# Fitting a helical minibinder to a DUF2283 protein

The site on this DUF2283 domain-containing protein, from the Microgenomates group, posed a problem of mixed chemistry. Its strands and helices presented hydrophobic side chains, bordered by acidic residues and an exposed loop. A binder had to cover the greasy surface without leaving polar groups stranded. Every structure and binding outcome described here was computed rather than measured.

Target sequence: MKTKIEYEKKDDVLMIWFSQKKIDFAEQEGDAIMHFSKKNEPVLLEILDASKFLKETSKTLPLQVKQQIFSS

Starting minibinder, 93 residues: SEDEEKLYYFSLFNEELIKKLKKLKEASKRSKKALREKRKAEIKYIILVTLLANYVKEMNVDEEIVKRFKEEVKKVAAVMEPKVAKKALDLLN

Here is the predicted structure of the unmutated complex.
Amino acid sequence: MKTKIEYEKKDDVLMIWFSQKKIDFAEQEGDAIMHFSKKNEPVLLEILDASKFLKETSKTLPLQVKQQIFSS
Amino acid sequence: SEDEEKLYYFSLFNEELIKKLKKLKEASKRSKKALREKRKAEIKYIILVTLLANYVKEMNVDEEIVKRFKEEVKKVAAVMEPKVAKKALDLLN
Repeated sequence: MKTKIEYEKKDDVLMIWFSQKKIDFAEQEGDAIMHFSKKNEPVLLEILDASKFLKETSKTLPLQVKQQIFSS
Repeated sequence: SEDEEKLYYFSLFNEELIKKLKKLKEASKRSKKALREKRKAEIKYIILVTLLANYVKEMNVDEEIVKRFKEEVKKVAAVMEPKVAKKALDLLN
């Protein structure tokens, strides 16, 4: 399954999709929300307040990754 | 090269994170707040590794750089909670 990365600027949420399976439940720890299938497989990771995370990690991120996040 | 430059900054980030995780692990024996901070730092790292691992797989990054990237992740995983460390290592596959 190919990982897909999306950034929703209005809500400052970064989304990382691990699969296309149906989401059954979610767990939240701080700014991170992990969504799972019925089989407890990760489906979607949502990162709230994502701009803070991106600022703190910016120097480690290749240009292609930044473009994928900010230009989508 | 950009990939070598980003790997260098990643190694610096990991060095500081290892120090932070060791301090938080010790403090977490006495403080639920410290345990929560440790988990937040570990989850943040999982997010970072997810982004970088995806990049490495999709962009045909030089094999030597990929090897060094994986070694850097293993260094941080060694000081993480075992279940979180397994997740980080699984992202390298």

Each design was made from, and compared with, the best one so far, called the working design. All edited residues belong to the binder.

## The target's loop and flanking helices

The first design combined K6→E and R36→Y. Binder K6, on helix 1, had hydrogen-bonded to the backbone of target K59 and lain against T60, L61 and P62, near the like-charged K66. Binder R36 had no stable partner. In predicted binding, the advantage went to the working design. E6 kept the packing but lost the hydrogen bond, as did binder E2 with target L63, while Y36 stayed unengaged. Those bonds may have mattered, though neither edit was tested alone.

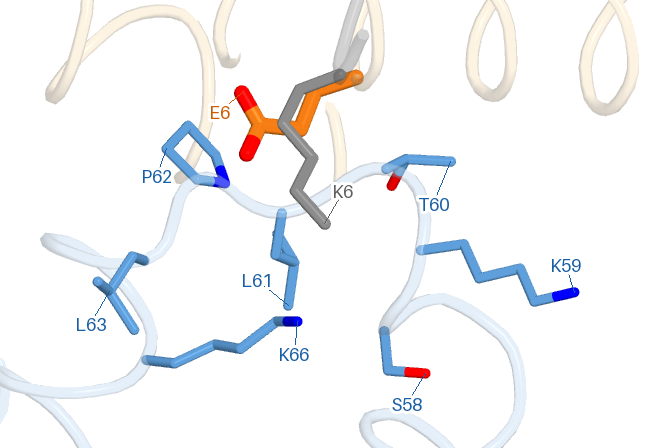
K6→E beside target K59 to L63 and K66, with the old side chain gray, the new one orange and target residues blue. These views use one predicted model apiece and draw its polar contacts as dashes; the discussion ignores those that don't recur across predictions.

Y55→L replaced a helix 2 tyrosine that rested on target P62, Q64 and V65. Predicted affinity fell sharply relative to the working design. The variant could not be placed reliably on the target, suggesting that leucine was a poor substitute for the broad ring.

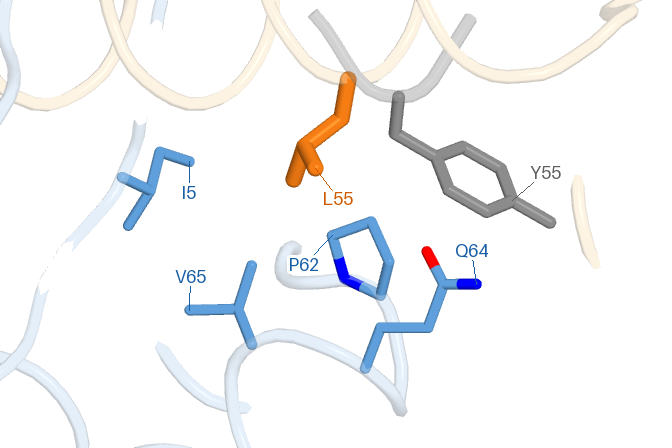
Y55→L with target I5, P62, Q64 and V65.

Y55→N exchanged the same ring for a small amide. Judged against the working design, the modelled hold was far looser. Again no dependable binding geometry emerged, so polarity alone seemed unable to stand in for tyrosine.

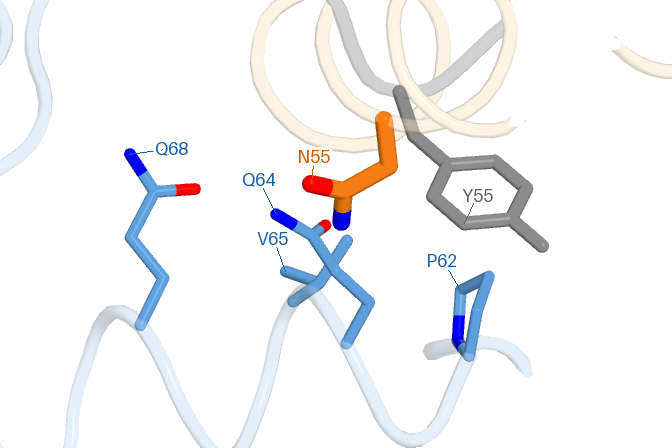
Y55→N, overlaid on the earlier pose, with target P62, Q64, V65 and Q68.

K44→I removed a helix 2 lysine that lay against target F53 and formed a salt bridge with E56. The computed advantage lay with the working design, by a wide margin. The variant's placement was uncertain. Losing the charge or putting a β-branched residue into the helix could have been responsible.

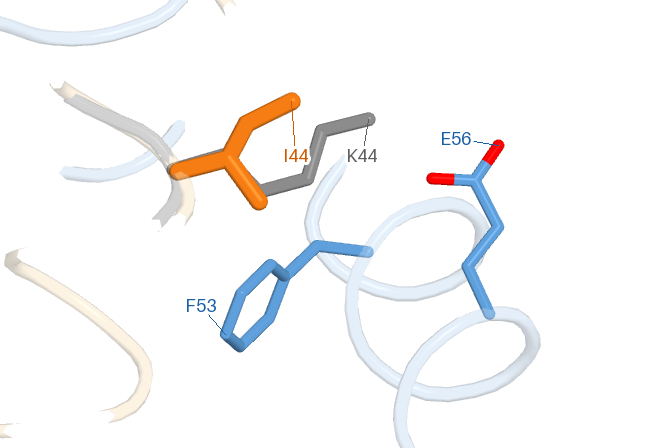
K44→I, overlaid on the earlier pose, with target F53 and E56.

E2→F changed the helix 1 glutamate that hydrogen-bonded to the backbone of target L63. Expected affinity dropped steeply. F2 touched target P62, but the L63 bond disappeared, along with the bond from binder K6 to target K59. Nonpolar contact apparently could not replace this polar anchoring.

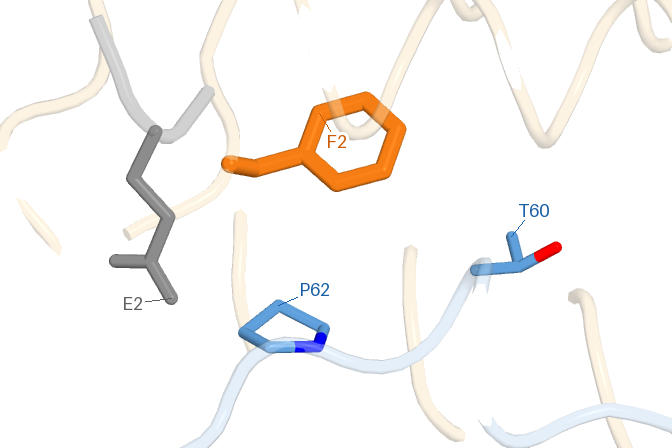
E2→F near target T60 and P62, with the old binder overlaid on the new pose.

K44→V came with M59→Y, altering the lysine beside target F53 and E56 and a loop methionine touching target Q64. The predicted hold was much looser than the working design's. No trustworthy complex was obtained. Valine may have shared isoleucine's difficulty at position 44, but the two edits could not be separated.

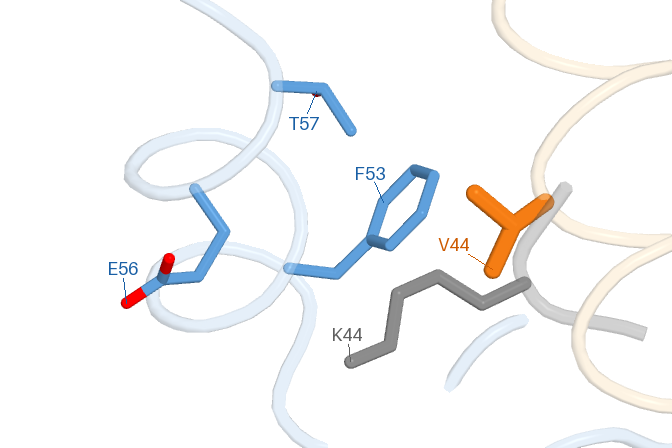
K44→V with target F53, E56 and T57.

## The acidic edge and the rim of the site

K40→E and I43→M were made together on helix 2. Binder K40 had no lasting contact, and I43 touched only target E29. In predicted binding, the advantage went to the variant, which became the working design. E40 met target E29 and G30 and hydrogen-bonded to the backbone of D31, despite their like charges. M43 reached beyond target E29 to A32, I33 and M34. Either edit could have helped by engaging more of this edge. Binder K44 lost its salt bridge to target E56, so that pairing appeared dispensable.

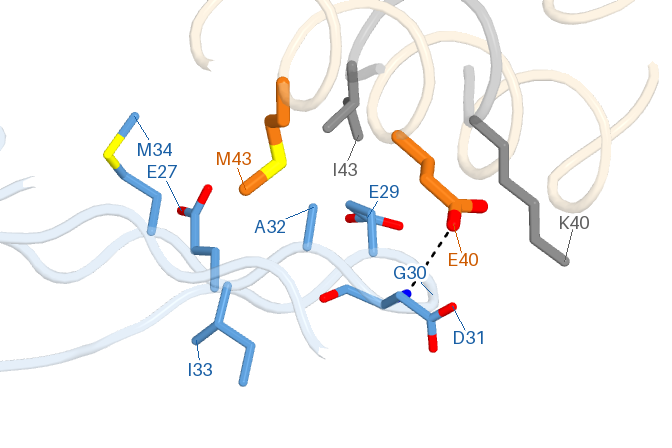
K40→E and I43→M with target E27 and E29 to M34.

K87→D shortened a helix 4 side chain that leaned on target F18, and reversed its charge. Computed affinity stayed about level, and K87 was retained. D87 only grazed target P42, implying that the lysine's contact contributed little.

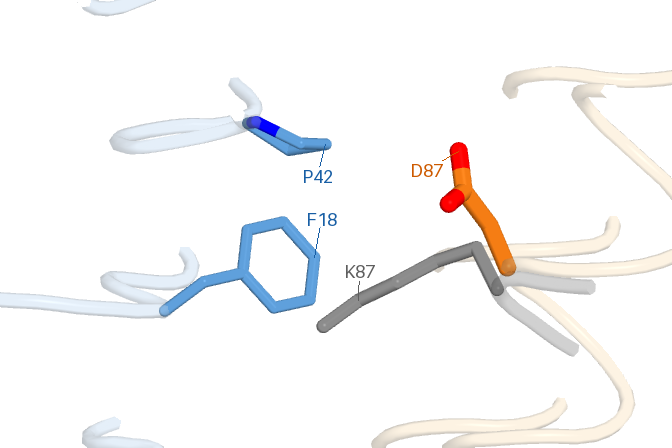
K87→D with target F18 and P42.

Y55→I revisited the tyrosine, now seated on target P62 and V65. Against the working design, the modelled grip was far weaker. I55 touched target Q64 and V65 but not P62, from which binder E2 and K6 also withdrew. Taken with leucine and asparagine, this suggested that the aromatic ring against proline helped seat the target loop.

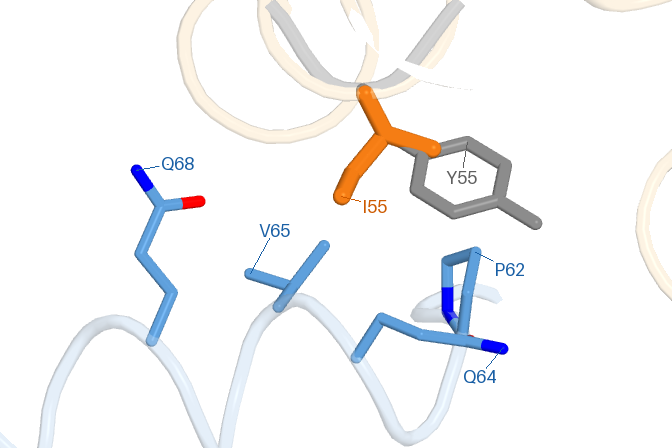
Y55→I with target P62, Q64, V65 and Q68.

V84→F enlarged a helix 4 residue that had no consistent contact with the target. The binding prediction favored the variant, and F84 was carried forward. The ring reached target M34, while salt bridges appeared from binder R39 to target E27 and E29, and from binder K83 to target E27. The larger side chain probably filled a gap and helped align these charges.

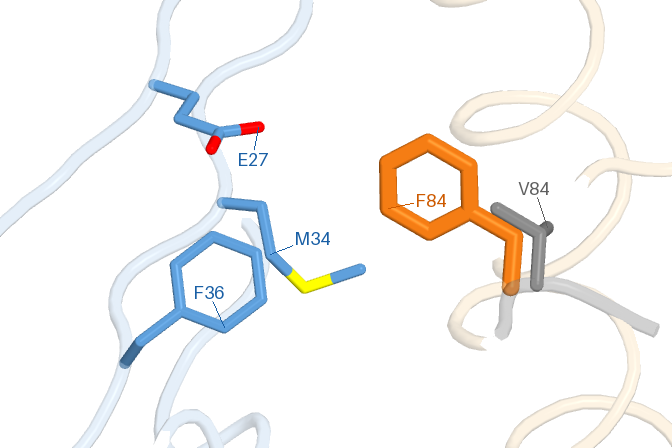
V84→F with target E27, M34 and F36.

E40→R reversed the charge of the residue touching target E29, G30 and the D31 backbone. Predicted affinity was essentially unchanged, so E40 stayed. R40 kept contact with target E29, and both it and binder K44 formed salt bridges with target D31. Charge pairing may simply have offset the lost backbone bond.

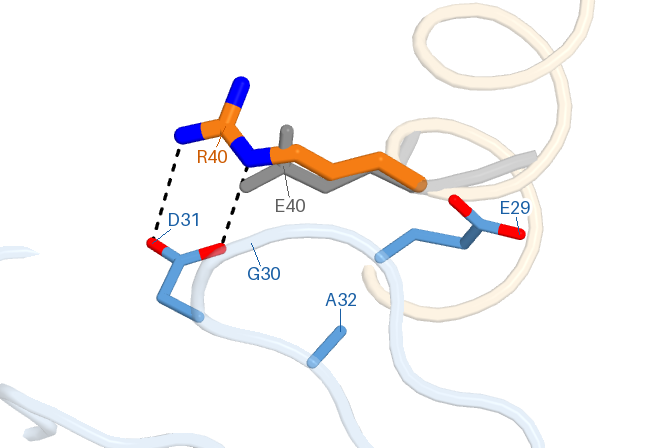
E40→R with target E29, G30, D31 and A32.

L52→R put a charge in place of a helix 2 leucine lying against target L61. The expected hold was neither firmer nor looser, and L52 remained. R52 hydrogen-bonded to the backbone of target T60, while binder K6 lost its bond to target K59, plausibly an even trade.

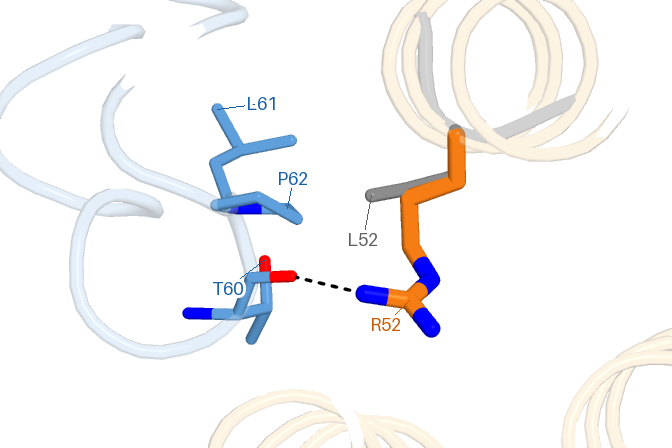
L52→R with target T60, L61 and P62.

## The hydrophobic center

Y9→H was paired with L51→E. Binder Y9, on helix 1, had covered target K59 and T60, and L51, on helix 2, sat among target I5, L61, V65 and I69. The working design held a large predicted advantage. H9 scarcely reached target T60, E51 lay against target L63 and V65, and binder E2 and K6 lost their backbone bonds. A carboxylate in nonpolar surroundings was a likely cost, although the histidine may have contributed.

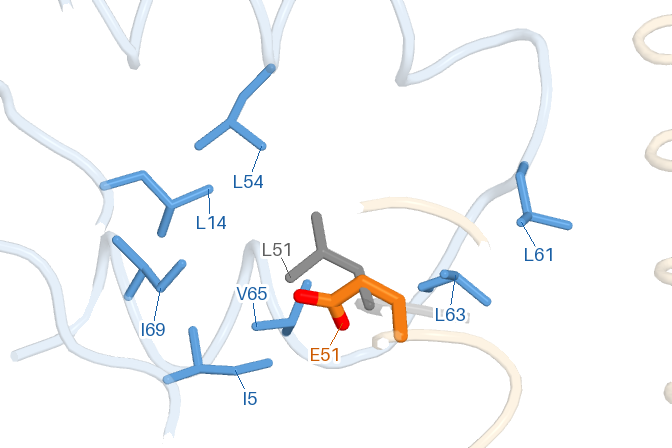
L51→E among target I5, L61, L63, V65 and I69.

I47→A trimmed a helix 2 residue that contacted target I16, L45, F53 and the target's own I47. Computed affinity rose, and the edit joined the working design. A47 retained only target I47 and F53, while binder I46 gained target M34. The contacts alone did not explain the gain, but a small, helix-favoring residue may have let the helix settle more comfortably.

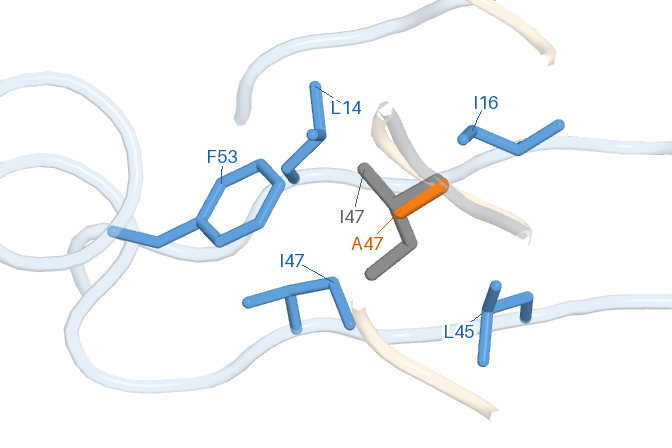
Binder I47→A facing target L14, I16, L45, I47 and F53.

A47→W placed a bulky ring where alanine touched target I47 and F53. Judged against the working design, the predicted hold was far looser. W47 also reached target L14, I16 and L45, but binder T50 and N54 lost target I5, and binder L51 lost target L61. The indole probably wedged the neighboring helical turns away from their partners.

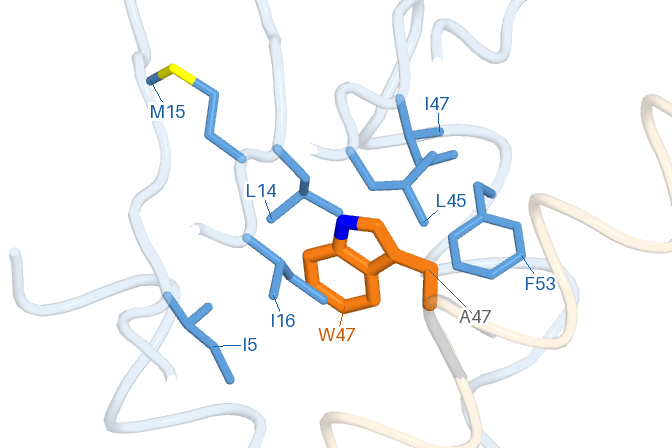
A47→W facing target L14, I16, L45, I47 and F53.

L51→I shifted the branch point of the side chain among target I5, L61, V65 and I69. Modelled binding came out about tied, and leucine was kept. I51 held only target I69, suggesting that leucine's exact fit was not essential.

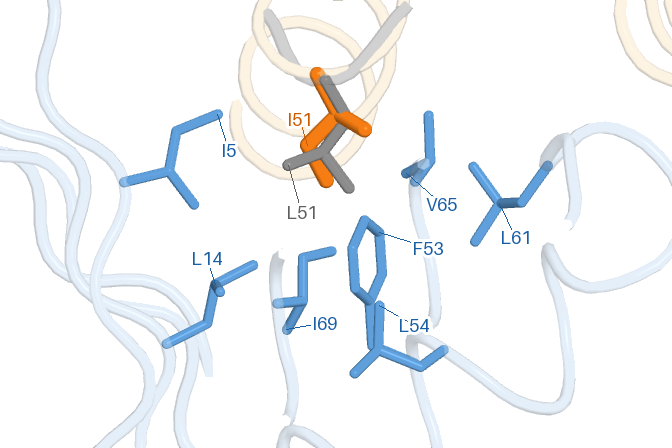
L51→I among target I5, L61, V65 and I69.

R36→V and L51→S changed a helix 2 arginine that brushed target E29 and that same leucine. Predicted affinity stayed roughly level, and neither edit was adopted. V36 rested on target E29, while S51 only skimmed leucine's former partners. Unless valine masked a loss, position 51 tolerated a small neutral residue, which would fit charge being the trouble with glutamate.

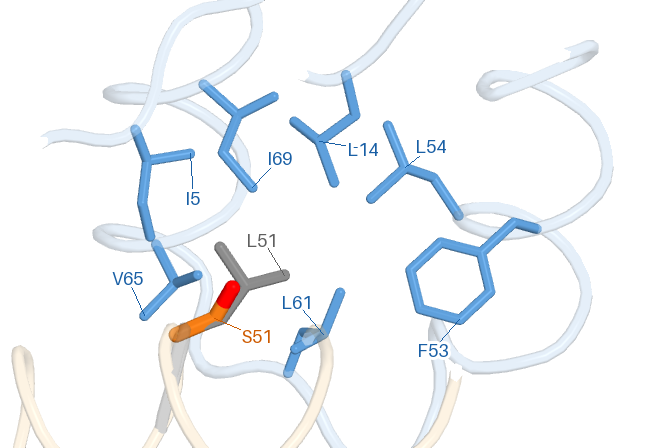
L51→S among target I5, L61, V65 and I69.

## The whole interface

The best design overall carried K40→E, I43→M, I47→A and V84→F. Its predicted binding was far better than that of the start, and its interface was modelled with confidence.

Final sequence: SEDEEKLYYFSLFNEELIKKLKKLKEASKRSKKALREKREAEMKYIALVTLLANYVKEMNVDEEIVKRFKEEVKKVAAVMEPKFAKKALDLLN

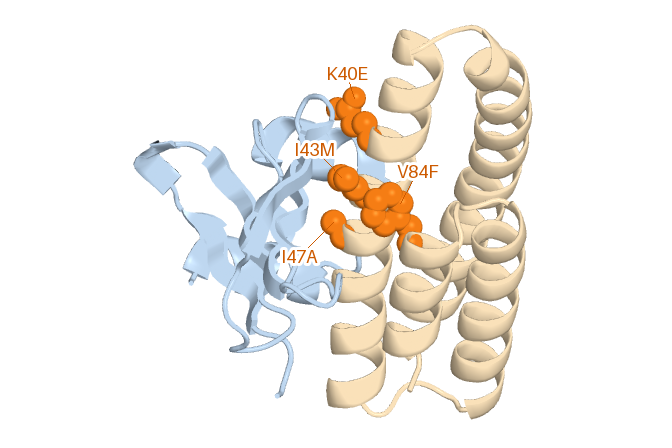
The final complex, with the target pale blue, the binder pale orange and side chains that differ from the start as orange spheres.

The predictions favor a binder that lays helix 2 across the target's hydrophobic center, with a small alanine at binder position 47 and an uncharged residue at 51. At the target loop, they favor binder Y55 against target P62, with binder E2 and K6 hydrogen-bonding to the backbone. Binder K44 is best kept beside target F53. Along the acidic edge, they favor binder M43 (tested only together with E40) and F84 reaching target M34, with binder R39 and K83 meeting the nearby glutamates. Binder positions 40, 52 and 87 each tolerated a change of charge.

The predictions argue against nonaromatic replacements at binder position 55, β-branched hydrophobic residues at 44, phenylalanine at 2, tryptophan at 47 and, less certainly, acidic residues at 6 and 51.